# Reading a Nanobody Interface, One Swap at a Time

The surface covered here combines a helix carrying proline, threonine and cysteine with a second helix rich in acidic residues. Lysine-bearing loops lie at the edges. It belongs to the C-terminal domain-containing protein of the bacterial sporulation initiation factor Spo0A, and the binder is a nanobody.

Target sequence: MRKIREQIYQDLRKLGLADSYYGEKFLYLALEIIQEEPTRLCCISKQIYPEIAKQYDTNIVCVERNLRTFISKLWETGHYEYFEKLAGKTLNKKPSNGEFLDIMSMYLENVDE

Starting nanobody: EVQLVESGGGVVQPGGSLRLSCAASGSISSIDQLAWYRQAPGKQRELVALITSDGRAGSADSVKGRFTISRVNAKDTVYLQMNSLRPEDTALYYCYMREKEGGIVRDYWGQGTLVTVSS

Numbering runs sequentially along each chain. On the target, the first helix offers P38, T39, L41, C42 and K46, with E37 and C43 in adjoining loops. The second offers E99, D102, M106, E109 and N110. K89, L91, K93, K94 and P95 lie in loops.

All structures are modelled, and all verdicts on binding come from a computed estimate of the interface, not from a measurement. The starting design is the first template; a variant replaces it only when predicted to be better.

## Variant 1: Y96L

Position 96 is in the binder's CDR3. What happens when its aromatic tyrosine becomes a smaller, greasy leucine?

Result: The swap is predicted to be harmless, with binding about the same, and the template stays. Neither version has a dependable modelled placement on the target, so there are no contacts to explain the tie.

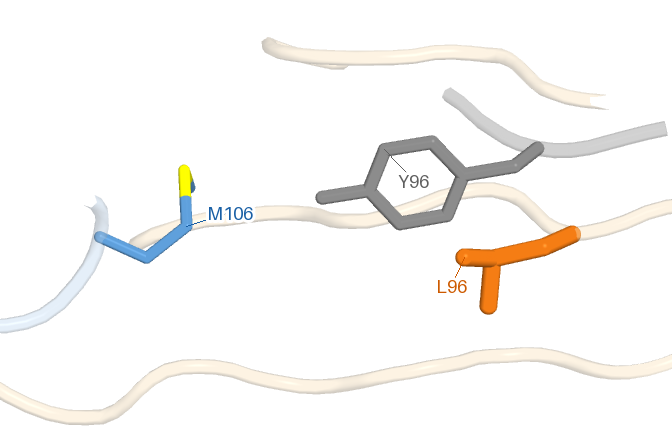
Y96L near target residue M106, with the old side chain in gray, the new one in orange and the target in blue. Throughout, dashed lines are the polar contacts of just the one model drawn; the description keeps to bonds found in a majority of the models.

## Variant 2: L50I, G58A

Both positions are in CDR2. L50I reshapes a greasy side chain, while G58A adds a methyl group where there was none. Does the pair matter?

Result: This variant is predicted to bind more tightly, and it becomes the template. A trustworthy pose now appears: I50 rests against P38, T39 and C42 of the target, and A58 against T39 and C42. Small nonpolar side chains probably suit this patch, but the two swaps came together and can't be ranked.

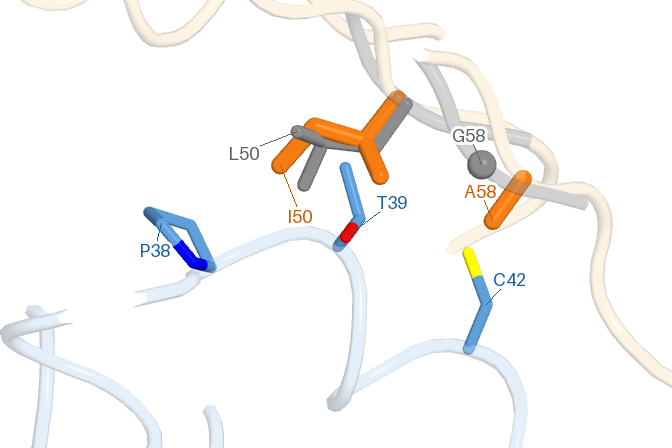
L50I and G58A beside target residues P38, T39 and C42.

## Variant 3: I50L, R56E

Now I50 returns to leucine, and R56, also in CDR2, changes from positive to negative. How does the template respond?

Result: The pair is predicted to be severely harmful, so the template is kept. In it, I50 sat on P38, T39 and C42, and R56 formed a salt bridge with the target's E37. The variant has no reliable pose. Placing a negative charge near E37 likely hurts, though the share due to I50L is unknown.

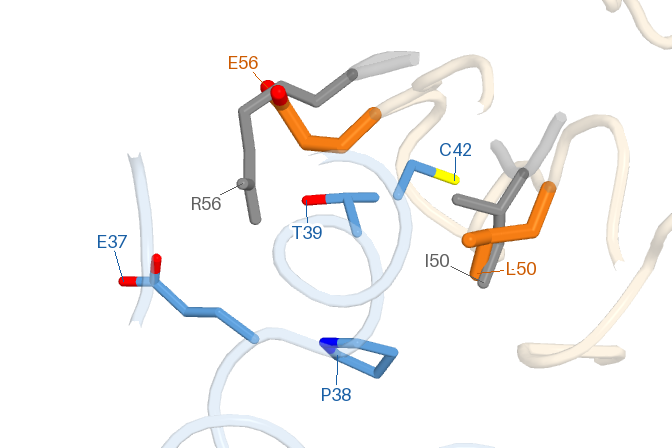
I50L and R56E near target residues E37, P38, T39 and C42.

## Variant 4: I50H, G103Q

I50H puts a polar ring in CDR2, and G103Q gives a CDR3 glycine a long polar side chain. Can the interface take both?

Result: Predicted binding is far weaker, and the template does not change. I50 had been covering P38, T39 and C42, whereas G103 had no steady contact with the target. With the pose lost, a plausible reason is that histidine suits this nonpolar contact poorly, but G103Q may share the blame.

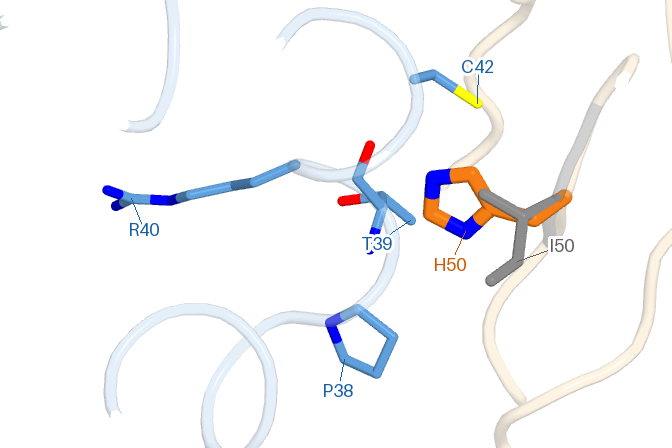
I50H laid onto the earlier design's pose, near target residues P38, T39, R40 and C42.

## Variant 5: K100Y, G103Y

Two CDR3 residues become tyrosine: K100 gives up its positive charge, and G103 gains a bulky ring. Is more aromatic surface useful here?

Result: The model expects much weaker binding, so the template carries on. K100 had only a light contact with the target's E109, and G103 had none that was steady. The variant has no confident placement. Losing a positive charge near an acid may contribute, as may the added bulk; the pair can't be separated.

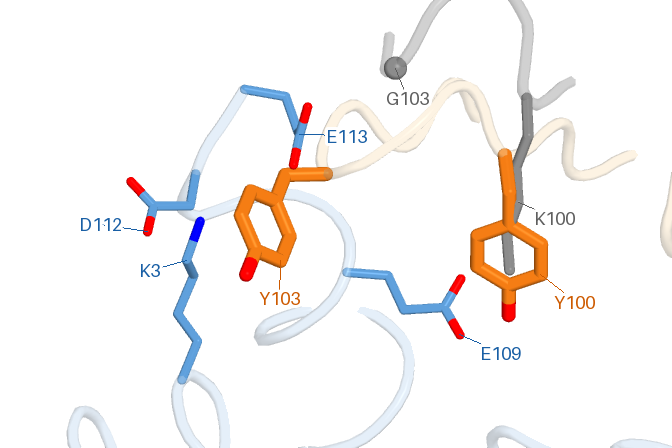
K100Y and G103Y laid onto the earlier design's pose, near target residues K3, E109, D112 and E113.

## Variant 6: Y96M

Position 96 comes up again, now within a template that has a pose. Can a flexible, unbranched methionine replace the tyrosine?

Result: Y96M is predicted to bind more weakly, and the template remains. Y96 had been lying against M106 of the target; M96 has no dependable contact. The lost aromatic ring is a likely reason.

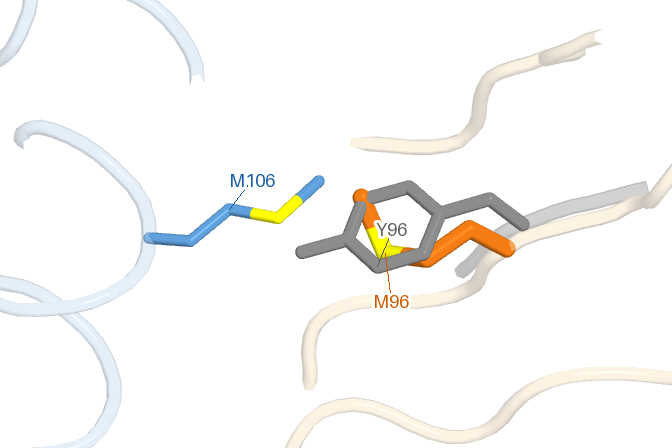
Y96M beside target residue M106.

## Variant 7: Q33L, I104R

In CDR1, Q33L trades a polar side chain for a greasy one. In CDR3, I104R does the reverse and adds a positive charge. What is the net effect?

Result: The pair is predicted to be helpful and becomes the new template. Residue 33 touches the target's P38 before and after, while residue 104 has no steady contact either way. Y37, a framework residue, loses its contact with M106. Leucine may simply match proline better than glutamine does, but I104R's part is unresolved.

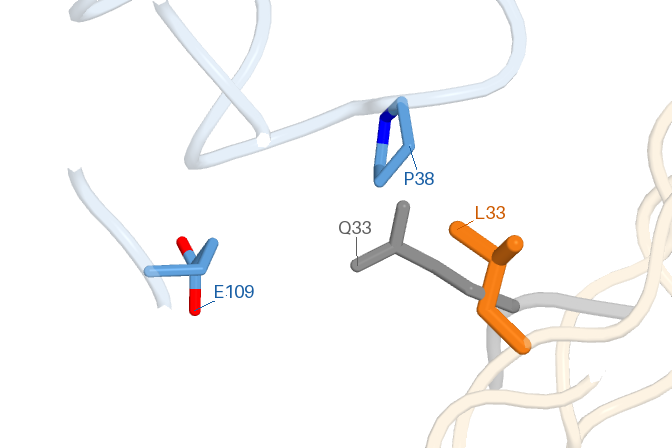
Q33L near target residues P38 and E109.

## Variant 8: I50L, R56H

Here I50L is joined by R56H, which swaps a CDR2 arginine for a smaller, less basic ring. Is this a gentler change?

Result: It is still predicted to be harmful, and the template holds. I50 had touched T39 and C42; L50 touches P38 and T39. R56 gives up its salt bridge with E37, while H56 hydrogen-bonds to T39 and rests on it. The weakened charge pairing is a reasonable suspect, with I50L a possible partner.

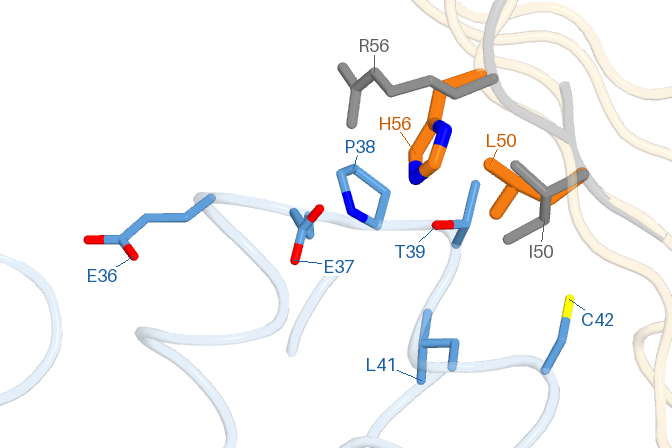
I50L and R56H near target residues E36, E37, P38, T39, L41 and C42.

## Variant 9: L33K, S59P

L33K places a positive charge in CDR1, and S59P puts a rigid proline in CDR2. Could the new charge find a use?

Result: It does, yet the variant is predicted to bind more weakly, and the template is unchanged. K33 forms a salt bridge with the target's D102 but leaves P38. S59 had only grazed C42 and C43; P59 grazes C42. Elsewhere Y37 regains M106, the backbone of D61 hydrogen-bonds with that of C42, and R98 pairs with E109, while A58 loses T39. Losing greasy contact with P38 may outweigh these gains.

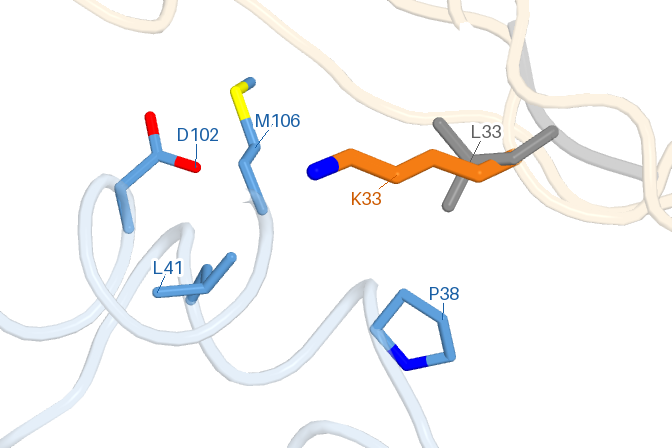
L33K near target residues P38, L41, D102 and M106.

## Variant 10: S59K, R98F

S59K adds a positive charge in CDR2, and R98F removes one from CDR3 in favour of an aromatic ring. Does the exchange balance?

Result: Predicted binding drops sharply, so the template stays put. S59 had lightly touched C42 and C43, and R98 had lain against E109. Neither new residue has a reliable placement. Phenylalanine cannot offer E109 a positive charge, which may matter, but S59K could also be at fault.

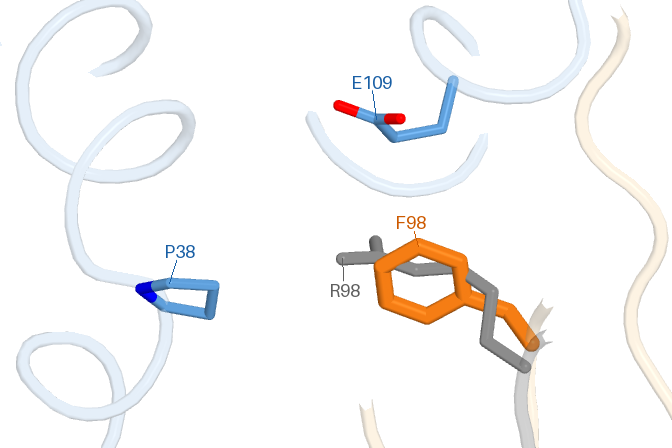
R98F laid onto the earlier design's pose, near target residues P38 and E109.

## Variant 11: R98K

This swap keeps the positive charge at CDR3 position 98 but changes its shape. Is charge alone enough?

Result: R98K is predicted to be harmful, and the template is retained. K98 still rests on E109 and even gains a salt bridge with it, but neighbouring K100 loses its own. One charge pair appears to replace another, which does not fully explain the decline.

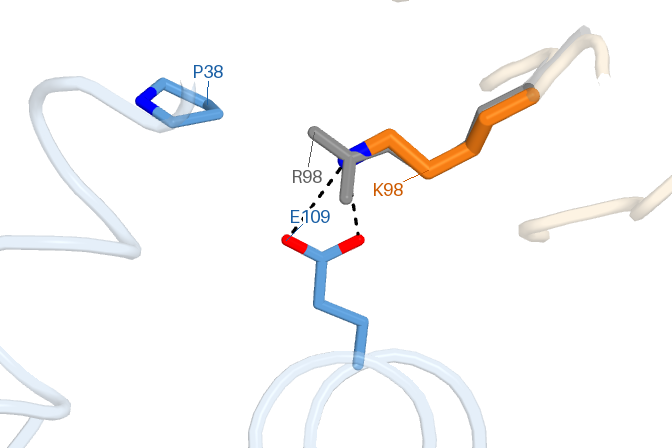
R98K near target residues P38 and E109.

## Variant 12: K100N

What if K100, in CDR3, becomes asparagine, which is polar but uncharged?

Result: The variant is predicted to bind more weakly, leaving the template as it was. K100 had a salt bridge with the target's E109; N100 has no steady contact. With only one swap, the lost charge pairing is the natural inference.

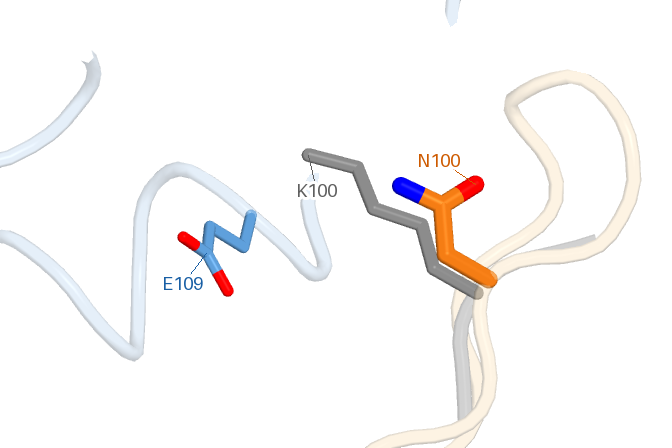
K100N near target residue E109.

## Variant 13: Y96I

Would a branched, greasy isoleucine do at CDR3 position 96?

Result: No: Y96I is predicted to be strongly harmful, and the template survives. Y96 had lain on M106, whereas I96 has no confident placement. As with methionine, the missing aromatic ring is a likely cause.

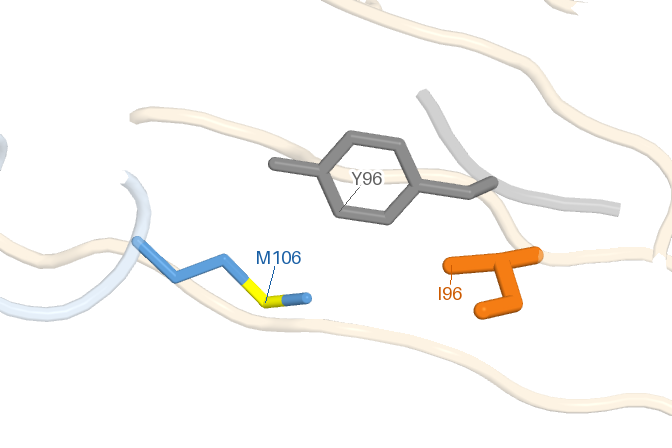
Y96I beside target residue M106.

## Variant 14: V105T

Valine and threonine have similar shapes, but threonine carries a hydroxyl. Does that matter at CDR3 position 105?

Result: V105T is predicted to bind more tightly and becomes the template. V105 already rested on the target's E109; T105 keeps that contact and adds a hydrogen bond to E109's backbone, which valine's side chain cannot make. R56 also comes to rest on E37.

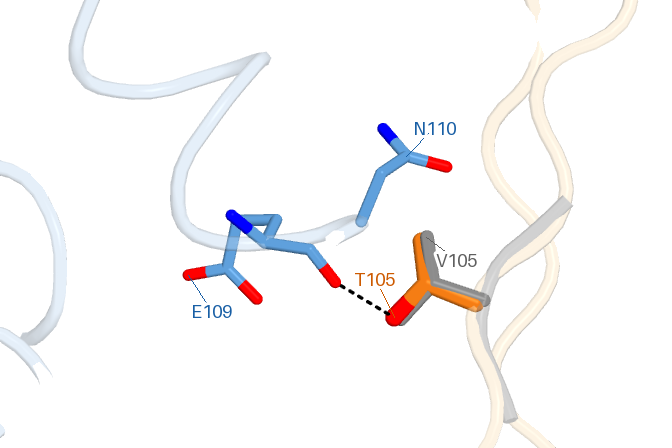
V105T near target residues E109 and N110.

## Variant 15: L33V

L33V shortens a greasy CDR1 side chain without changing its character. Is the trimmed version as good?

Result: It is predicted to be harmful, so the template continues. V33 still touches P38, and I50 now reaches P38 too, so the listed contacts don't explain the loss. Valine's smaller nonpolar surface may.

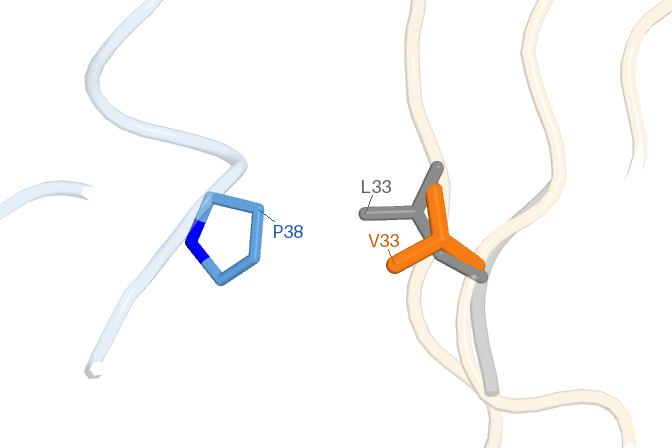
L33V beside target residue P38.

## Variant 16: T52N, T105N

Both threonines, one in CDR2 and one in CDR3, become asparagine. Does a larger polar group offer more?

Result: More hydrogen bonds appear, yet predicted binding is far weaker, and the template stands. T52 had grazed T39; N52 hydrogen-bonds to E37. N105 keeps the bond to E109's backbone and the packing, and adds another hydrogen bond to E109. D61's salt bridge with the target's K46 disappears, which may contribute, but the contacts leave much unexplained.

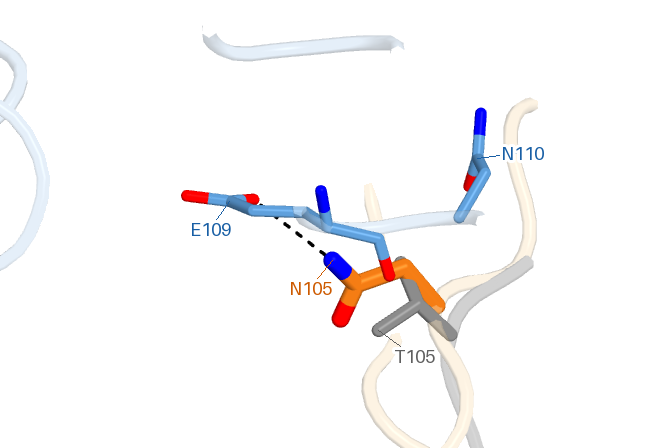
T105N near target residues E109 and N110.

## Variant 17: R56K, D107I

R56K preserves a positive charge in CDR2, while D107I replaces an acid in CDR3 with a greasy side chain. Can the interface absorb both?

Result: The pair is predicted to be severely harmful, and the template is kept. K56 holds the salt bridge with E37 but loses arginine's packing there. D107 gives up a hydrogen bond to N110, and I107 rests on E109 instead. I50 gains P38, Y96 hydrogen-bonds to E109, R98 pairs with E109, and R45 moves away from like-charged K89. Against that, D61 loses K46 and K100 loses E109. Those lost charge pairs may weigh most, but neither swap can be singled out.

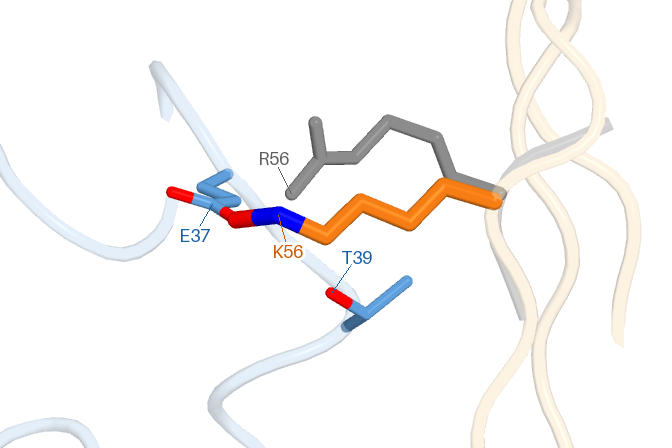
R56K near target residues E37 and T39.

## The best design

The overall best is the template set by V105T, which also carries L50I, G58A, Q33L and I104R. It is predicted to bind far more tightly than the starting design, with moderate confidence in the modelled interface.

Best design: EVQLVESGGGVVQPGGSLRLSCAASGSISSIDLLAWYRQAPGKQRELVAIITSDGRAASADSVKGRFTISRVNAKDTVYLQMNSLRPEDTALYYCYMREKEGGRTRDYWGQGTLVTVSS

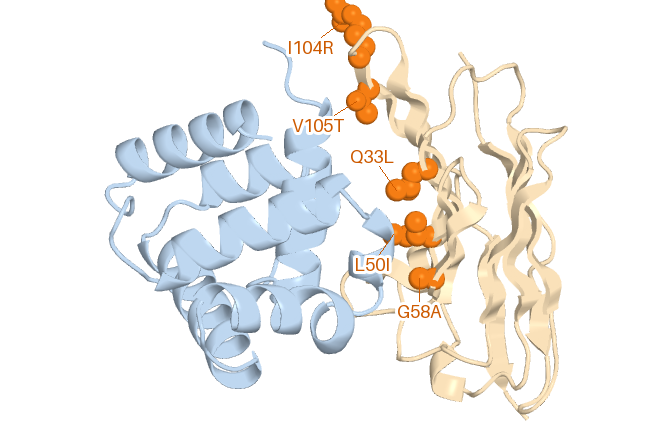
The whole final complex, with the target in pale blue, the binder in pale orange and the side chains that differ from the start as orange spheres.

## What this target wants from a binder

The predictions favor a small greasy cluster over the first helix: leucine at 33 against P38, with isoleucine at 50 and alanine at 58 near T39 and C42. At 33, lysine and valine both fare worse, though lysine came with another swap. The case for isoleucine over leucine at 50 is less certain, because every test there was paired.

Around this cluster, charge should complement the target. Arginine at 56 suits E37, and D61 pairs with K46. On the second helix, E109 favors lysine at 100 and arginine at 98, with threonine at 105 reaching its backbone. Tyrosine at 96 suits M106; once a pose exists, methionine and isoleucine are poor substitutes.

What to avoid, on these predictions, is negative charge facing E37, loss of positive charge near E109, and trading the greasy contact at P38 for a new salt bridge. Extra hydrogen bonds are no guarantee either, as the paired asparagines show. R45 still sits near like-charged K89, a possible weakness that no variant tests directly.